Substitutions in a minibinder against a PqqD family protein

The target is a PqqD family protein from Micromonosporaceae.

Target sequence: MTGAAEPVYRVAPAGTAWRRAGDEIVVLDTTSSVYFGLDRSGALLWTRLVDGATSTELVAALTADTPVPAERAVADVRRFLDALLHHGLIQST

Starting binder sequence: SPPPSPTIFIFRVDPETGEVEYVAVESSLNEEEAREDVSEERIGTIEEWVEEYIENGEYPESEENQ

Co-folded model of the target and the binder:
């Protein structure tokens, strides 16, 4: 089995804070005072990103919670990660 | 209906009034339905956080340790 390393995504940089709101999460970019609300599925993924996660791990977490076809889960995670990267809320290693 | 995709709601705070303004949503093809999914707990949490910042002049640490 080949062992190509997947990127690990993690909540970055020091200007990112978050709080739980019920089963949802609110994220704050302290450098811009923009607030991001994450719904239940987004909050589930965010909690994994706090500790660091690959996209494969995020897909597994999403499908375990919300049974959807694998193809859709992959697309959903990709879109979610792209949005967080665009807003500077996470980084990859 | 299909289960919801992970969704990000974006809010800006008016620097003069402290008013929380819903700005945008980033989601799957259900963007318009996602806009209607407003969570009172989400908004209330943002409002509390804004008040803490205004009162203390600094952002508190993340809640992960609470």
């Amino acid at each position: 089995m080949t062992g190509a390393a997947e990127p690990v995504y993690r909540v970055a940089p020091a200007g990112t804070a978050w709080r739980r709101a019920g089963d949802e999460i609110v994220v704050l970019d302290t450098t811009s005072s923009v607030y991001f609300g994450l719904d239940r599925s987004g909050a589930l993924l965010w909690t994994r990103l706090v500790d660091g996660a690959t996209s494969t791990e995020l897909v597994a977490a999403l499908t375990a919670d919300t049974p959807v076809p694998a193809e859709r889960a992959v697309a959903d995670v990709r879109r979610f990660l792209d949005a967080l990267l665009h807003h500077g809320l996470i980084q990859s290693t | 209906s299909p289960p919801p995709s992970p969704t990000i709601f974006i809010f800006r705070v008016d620097p003069e009034t402290g008013e929380v303004e819903y700005v945008a949503v980033e989601s799957s093809l259900n963007e318009e339905e996602a806009r209607e999914d407003v969570s009172e707990e989400r908004i209330g949490t943002i409002e509390e956080w804004v008040e803490e910042y205004i009162e203390n002049g600094e952002y508190p640490e993340s809640e992960e340790n609470q």

Nothing here is measured in an experiment: every structure and every effect on binding is a computed prediction.

Round 1. The reference, meaning the best design so far, is initially the starting binder. Its F9 pairs backbones with target G37, and its helical W49 covers target A17, W18, R19, V26, L28 and Y35. How would predicted binding shift with F9Y/W49Y?

Prediction: It would probably not shift, and the reference stays. Binder Y9 keeps the backbone bond, while Y49 reaches only target R19, V26 and Y35. Binder Y53 now meets target L28, perhaps compensating for the smaller ring.

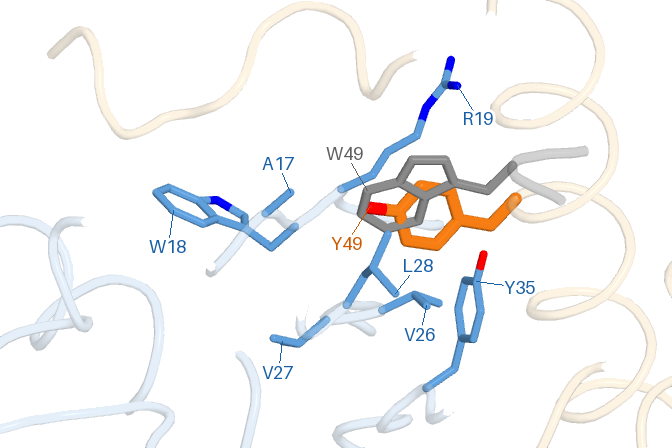
W49Y, with the old side chain gray, the new one orange, and target residues including R19, V26 and Y35 blue. Dashes in these pictures mark polar contacts in a single prediction; only those that persist from model to model count as bonds in the text.

Round 2. Binder F11 lies against target Y35 and bonds to its backbone, while binder E52 forms a salt bridge with target R19. Does predicted binding rise after F11Y/E52S?

Prediction: No, it stays flat, and neither substitution is kept. Binder Y11 preserves both interactions, whereas S52 has no steady contact. The salt bridge may be dispensable, although its loss is not tested alone.

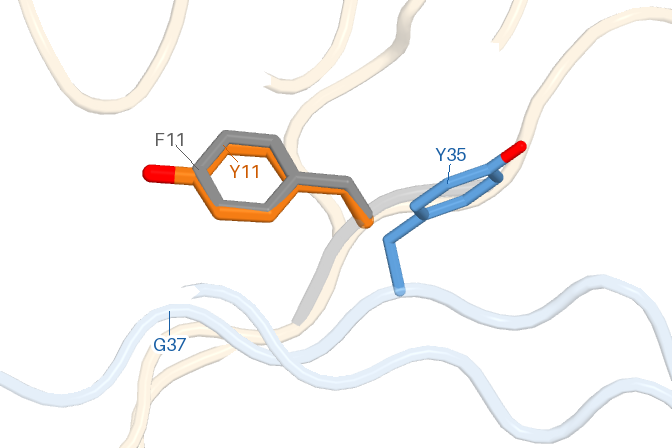
F11Y beside target Y35 and G37.

Round 3. Binder W49 spreads across the target strands around V26, and binder Y59 touches target L28 and T30 and hydrogen-bonds to S33. Is W49M/Y59V expected to undermine what the reference does well?

Prediction: No, it builds on it and becomes the reference. Binder M49 retains target R19 and V26, and V59 only grazes target T30. Binder Y53 now settles against target L28 and T30, bonding to the latter's backbone. Removing two bulky rings may make room for it.

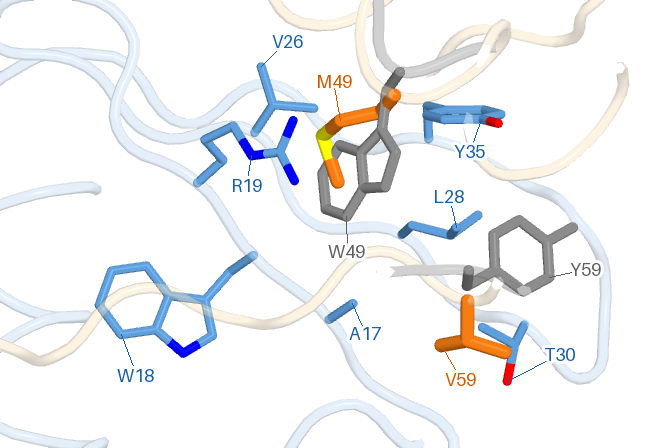
W49M/Y59V among target R19, V26, L28, T30 and Y35.

Round 4. Binder F11 pairs backbones with target Y35, while binder S39 and I54 brush target E24 and Y35, respectively. Is the design a worse predicted binder after F11L/S39Y/I54V?

Prediction: Yes, far worse, so the reference stands. Binder L11 keeps the pairing, but Y39 and V54 make no steady contact. Binder I46 also leaves target Y35, and binder R42 leaves target G37. The helix may sit less well, though no single substitution can be blamed.

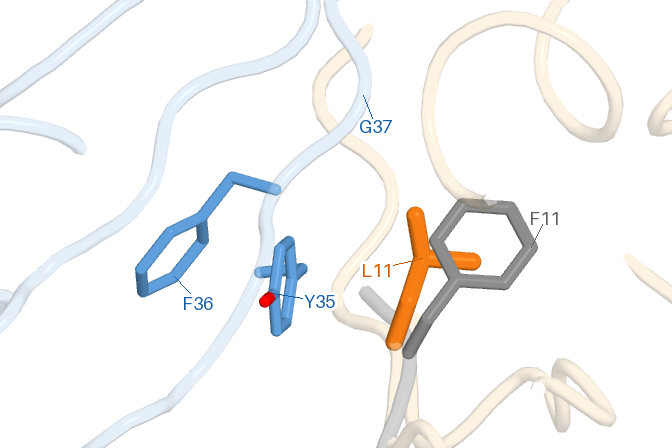
F11L beside target Y35, F36 and G37.

Round 5. In the binder's tail, E63 bonds to the backbones of target W18 and R20. Binder E61 skims target W18 and R19, and binder N65 skims target W18 and V50. Which should bind more strongly in the model, E61W/E63Y/N65Q or the reference?

Prediction: The reference appears stronger and is retained. Binder W61 rests on target R19, but Y63 and Q65 have no lasting contact. Losing the hydrogen bonds at position 63 plausibly loosens the tail.

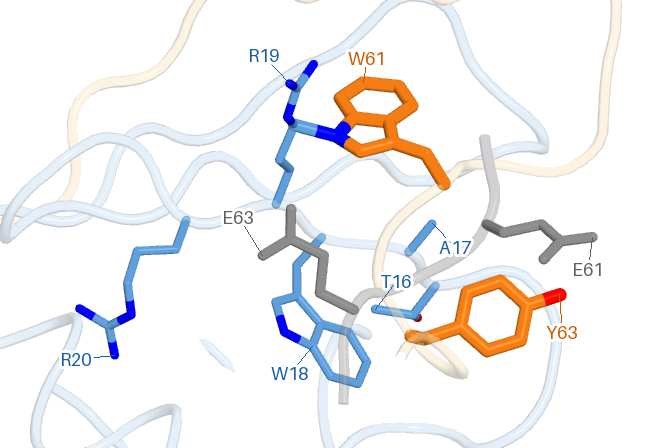
E61W/E63Y alongside target T16 through R20.

Round 6. Binder E41, on the helix, rests against target A21. In short, what is the expected effect of E41R on binding?

Prediction: It is expected to diminish binding and is dropped. Binder R41 gains a salt bridge with target E24, but binder Y53 loses target L28 and T30. In this reference, binder R42 already pairs with that glutamate, so the adjacent arginines may compete and disturb the helix.

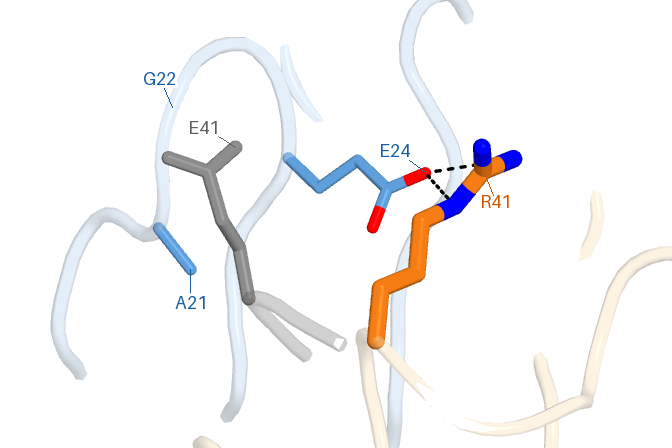
E41R near target A21, G22 and E24.

Round 7. Binder R42 bridges to target E24 and touches G37. Binder E61 grazes target W18 and R19, and binder E63 bonds to target W18 and R20. How would predicted binding shift with R42I/E61A/E63D?

Prediction: It would probably strengthen, and this variant becomes the reference. Binder I42 fits against target E24, V26 and G37, and binder S39 now hydrogen-bonds to E24. Binder D63 keeps the tail's bonds and adds contact with target R19, while A61 remains peripheral. Compact nonpolar packing may suit position 42 better than a salt bridge, but that substitution is not isolated. Binder E41 now lies near the like charge of target E24.

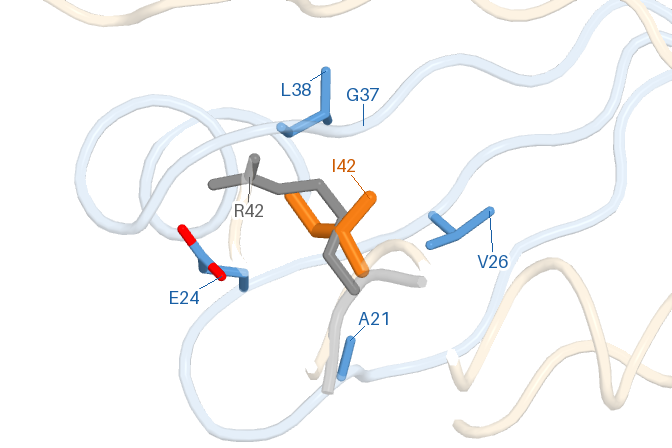
R42I among target A21, E24, V26, G37 and L38.

Round 8. Binder I10 contacts target F36, binder I46 contacts target V26 and Y35, and binder E64 lightly touches target W18 and R20. Does predicted binding rise after I10V/I46P/E64Y?

Prediction: No, it falls steeply, and the reference stays. The variant cannot be placed reliably on the target, so there are no new contacts to interpret. Proline is a reasonable suspect, because it lacks the backbone hydrogen that a helix needs, but the other substitutions may contribute.

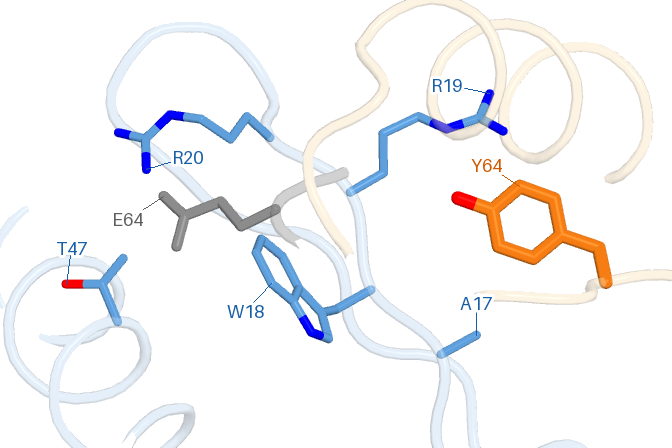
E64Y near target W18, R20 and T47, with the variant laid onto the earlier design's pose.

Round 9. Binder E41, now next to I42, touches target A21 and sits close to target E24. Is E41R expected to undermine what this reference does well?

Prediction: No, it builds on it and is carried forward. Binder R41 still touches target A21, and binder P4 and F9 gain contacts with target T66 and D39, respectively, though a few others lapse. No salt bridge appears, so relief of charge repulsion is the likely benefit. The same substitution hurts in round 6, where the neighbor is arginine, which suggests that surrounding charges determine its value.

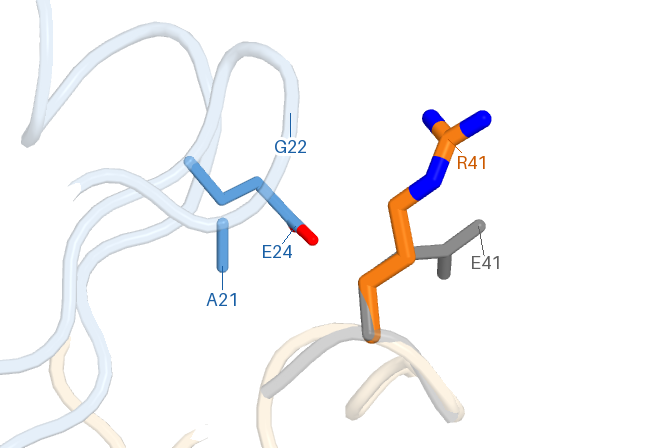
E41R with target A21, G22 and E24.

Round 10. Binder P4 contacts target T66 and R72, binder S5 hydrogen-bonds to target D76, and binder Y53 engages target L28 and T30. Is the design a worse predicted binder after P4L/S5A/Y53L?

Prediction: No, it should bind about the same, and the reference is unchanged. All three new residues make only glancing contact, and the backbone bonds to target R72 disappear. The contacts do not explain why these losses cost so little.

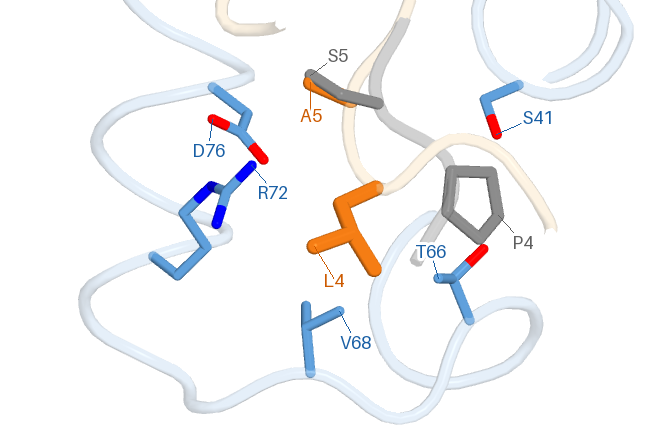
P4L/S5A near target S41, T66, V68, R72 and D76.

Round 11. Binder I8 nestles among target F36, L38 and F80, binder L29 brushes target R72, and binder R41 touches target A21. Which is predicted to bind more strongly, I8L/L29M/R41E or the reference?

Prediction: The reference, which is kept. Binder L8 trades target F80 for L84 and H87, and M29 finds no steady partner. Binder E41 again approaches target E24. Renewed repulsion fits round 9, although altered packing at position 8 could also matter.

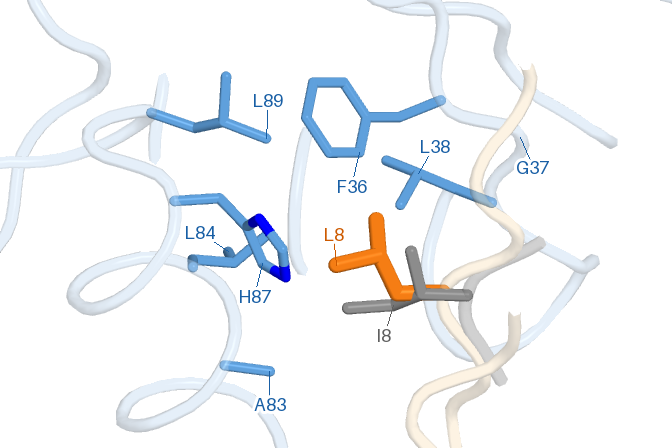
I8L among target F36, L38, L84 and H87.

Round 12. The hydroxyl of binder S5 offers a hydrogen bond to target D76. Briefly, what is the expected effect of S5A alone?

Prediction: It is expected to have no appreciable effect, and serine stays. Binder A5 only skims target D76 and nearby residues. Binder I10 gains target H87, while binder P4 loses target T66. The hydrogen bond seems to add little, perhaps because water can replace it.

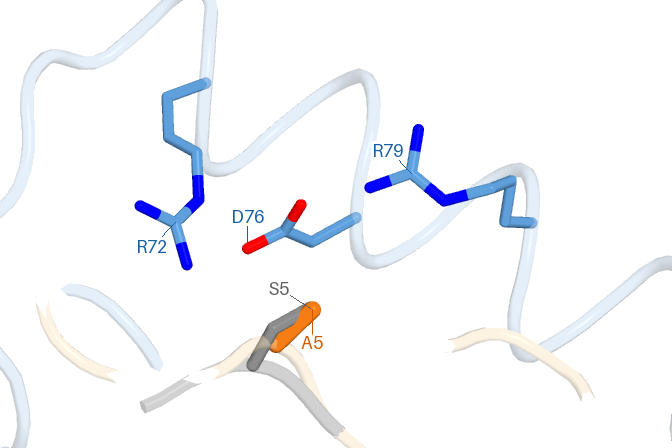
S5A beside target R72, D76 and R79.

Round 13. Binder T7 bonds through its backbone to target D39, and binder I46 sits on target V26 and Y35. How would predicted binding shift with T7Y/I46Y?

Prediction: It would likely weaken greatly, so both are discarded. Binder Y7 keeps the backbone bonds and leans on target D39, while binder Y46 retains target Y35 but loses V26. A large ring may fit poorly beneath the helix, though the pair's effects cannot be separated.

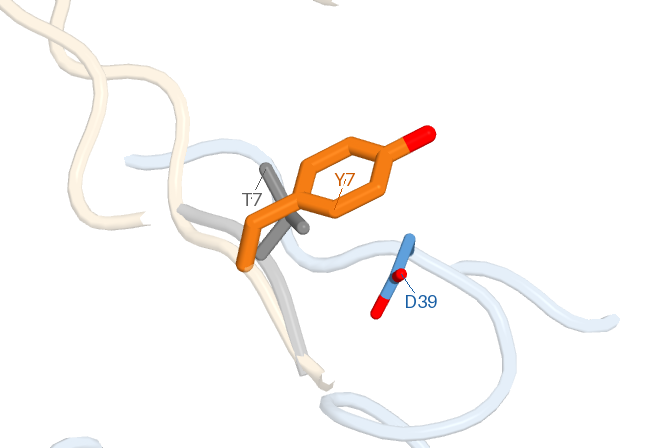
T7Y beside target D39.

Round 14. Binder S5 bonds to target D76, and binder I42 lies against target E24 and G37. Does predicted binding rise after S5A/I42W?

Prediction: No, it falls sharply, and the reference holds. Binder A5 makes only faint contact. Binder W42 hydrogen-bonds to target E24 and touches V26, G37 and L38, but binder R41 loses target A21. Since S5A alone is neutral, tryptophan is the likely cause. Despite its added contacts, it may crowd the helix out of position.

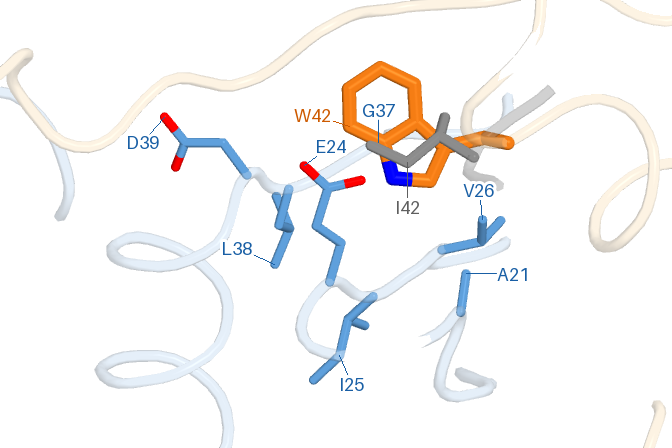
I42W among target A21, E24, V26, G37 and L38.

Round 15. Binder S5 bonds to target D76, whereas binder N30 and I43 have no steady target contact. Is S5A/N30T/I43L expected to undermine what the reference does well?

Prediction: Yes, it undermines it and is not kept. Binder A5 rests on target D76, which loses its bond to binder S28. Binder T30 and L43 remain out of contact. The contacts explain little here, and these two substitutions may act through the binder's own shape.

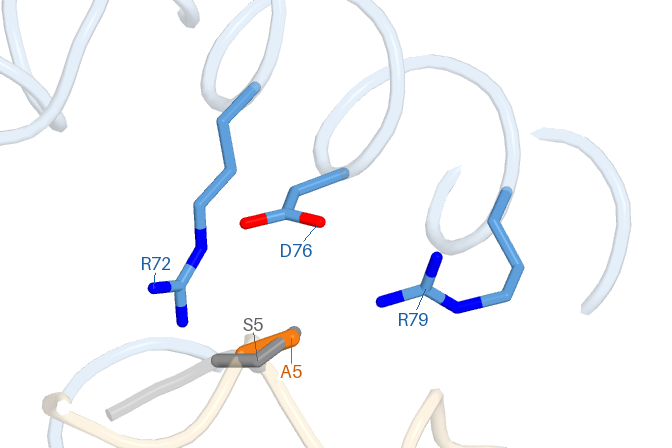
S5A with target R72, D76 and R79.

Round 16. Binder S5 bonds to target D76, and binder P6 tucks among target S41, L45, L62, D76 and F80. Binder I46 covers target V26 and Y35. Which is predicted to bind more strongly, S5Y/P6Y/I46Y or the reference?

Prediction: The reference, by a wide margin, so it stays. Binder Y5 reaches target T66, V68 and R72, but binder Y6 gives up target S41, L45 and L62 and lies by D76, R79 and F80. Binder Y46 contacts target E24, V26 and G37 but loses Y35. The proline's pocket may be too small for tyrosine, and as in round 13, Y46 fails to hold both of isoleucine's partners. Either could contribute.

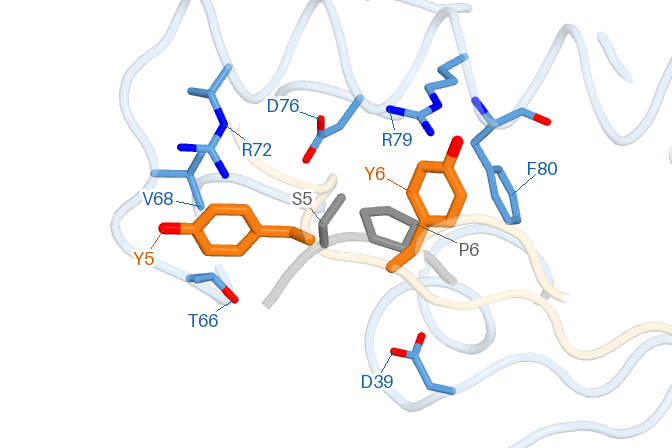
S5Y/P6Y near target T66, V68, R72, D76, R79 and F80.

Round 17. Binder D63 bonds to the backbones of target W18 and R20 and lies against W18 and R19. Is the design a worse predicted binder after D63E?

Prediction: No, it should bind about the same, and aspartate stays. Binder E63 keeps those interactions and also rests on target R20, while binder N65 loses target W18. Either acid seems adequate, suggesting that the gain in round 7 owes more to the other substitutions.

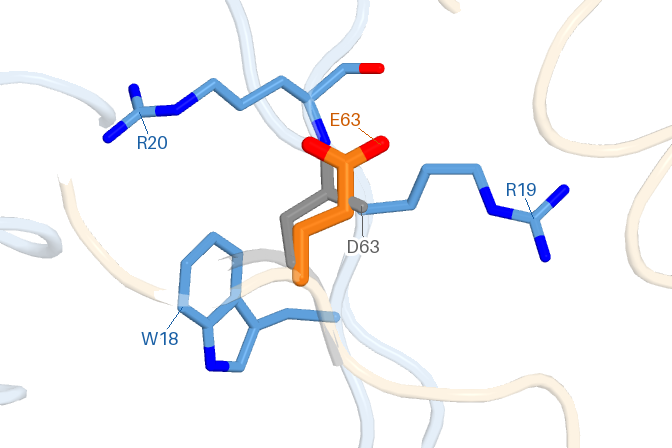
D63E beside target W18, R19 and R20.

The best design overall is the reference from round 9. It carries E41R/R42I/W49M/Y59V/E61A/E63D and is predicted to bind far better than the start, with a confidently modelled interface.

Final binder sequence: SPPPSPTIFIFRVDPETGEVEYVAVESSLNEEEAREDVSERIIGTIEEMVEEYIENGEVPASDENQ

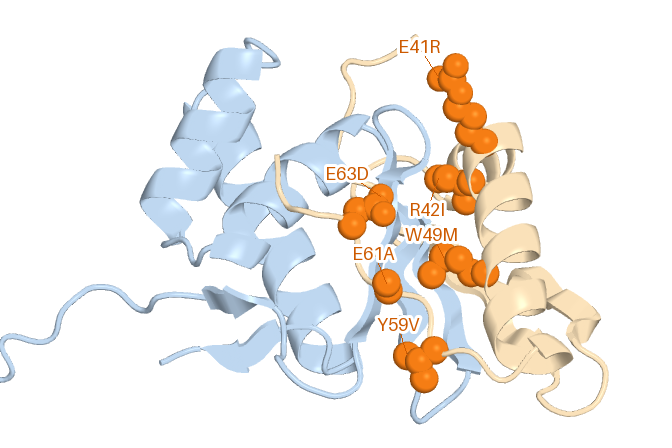
The final complex, with the target pale blue, the binder pale orange, and side chains that differ from the start as orange spheres.

The predictions favor a binder whose residues 7 to 13 pair backbones with target S33 to D39. Alongside that pairing, binder P6 fills the pocket at target L45, L62 and F80, and binder I8 and I10 cover target F36. Tyrosine appears tolerated at binder positions 9 and 11.

On the binder helix, they favor moderately sized nonpolar side chains: I42 by target E24 and G37, and I46 and M49 over target V26 and Y35, with M49 accompanied by V59. Arginine is preferred to glutamate at binder position 41 when I42 is its neighbor, but not in the earlier design with R42. In the tail, either acid at position 63 maintains the bonds to target W18 and R20, while the side-chain bonds of binder S5 and E52 look optional.

The predictions argue against tryptophan at binder position 42 and, from combined substitutions only, against proline or tyrosine at 46 and tyrosine at 6 or 63. Extra bulk appears a poor bargain when it displaces existing contacts.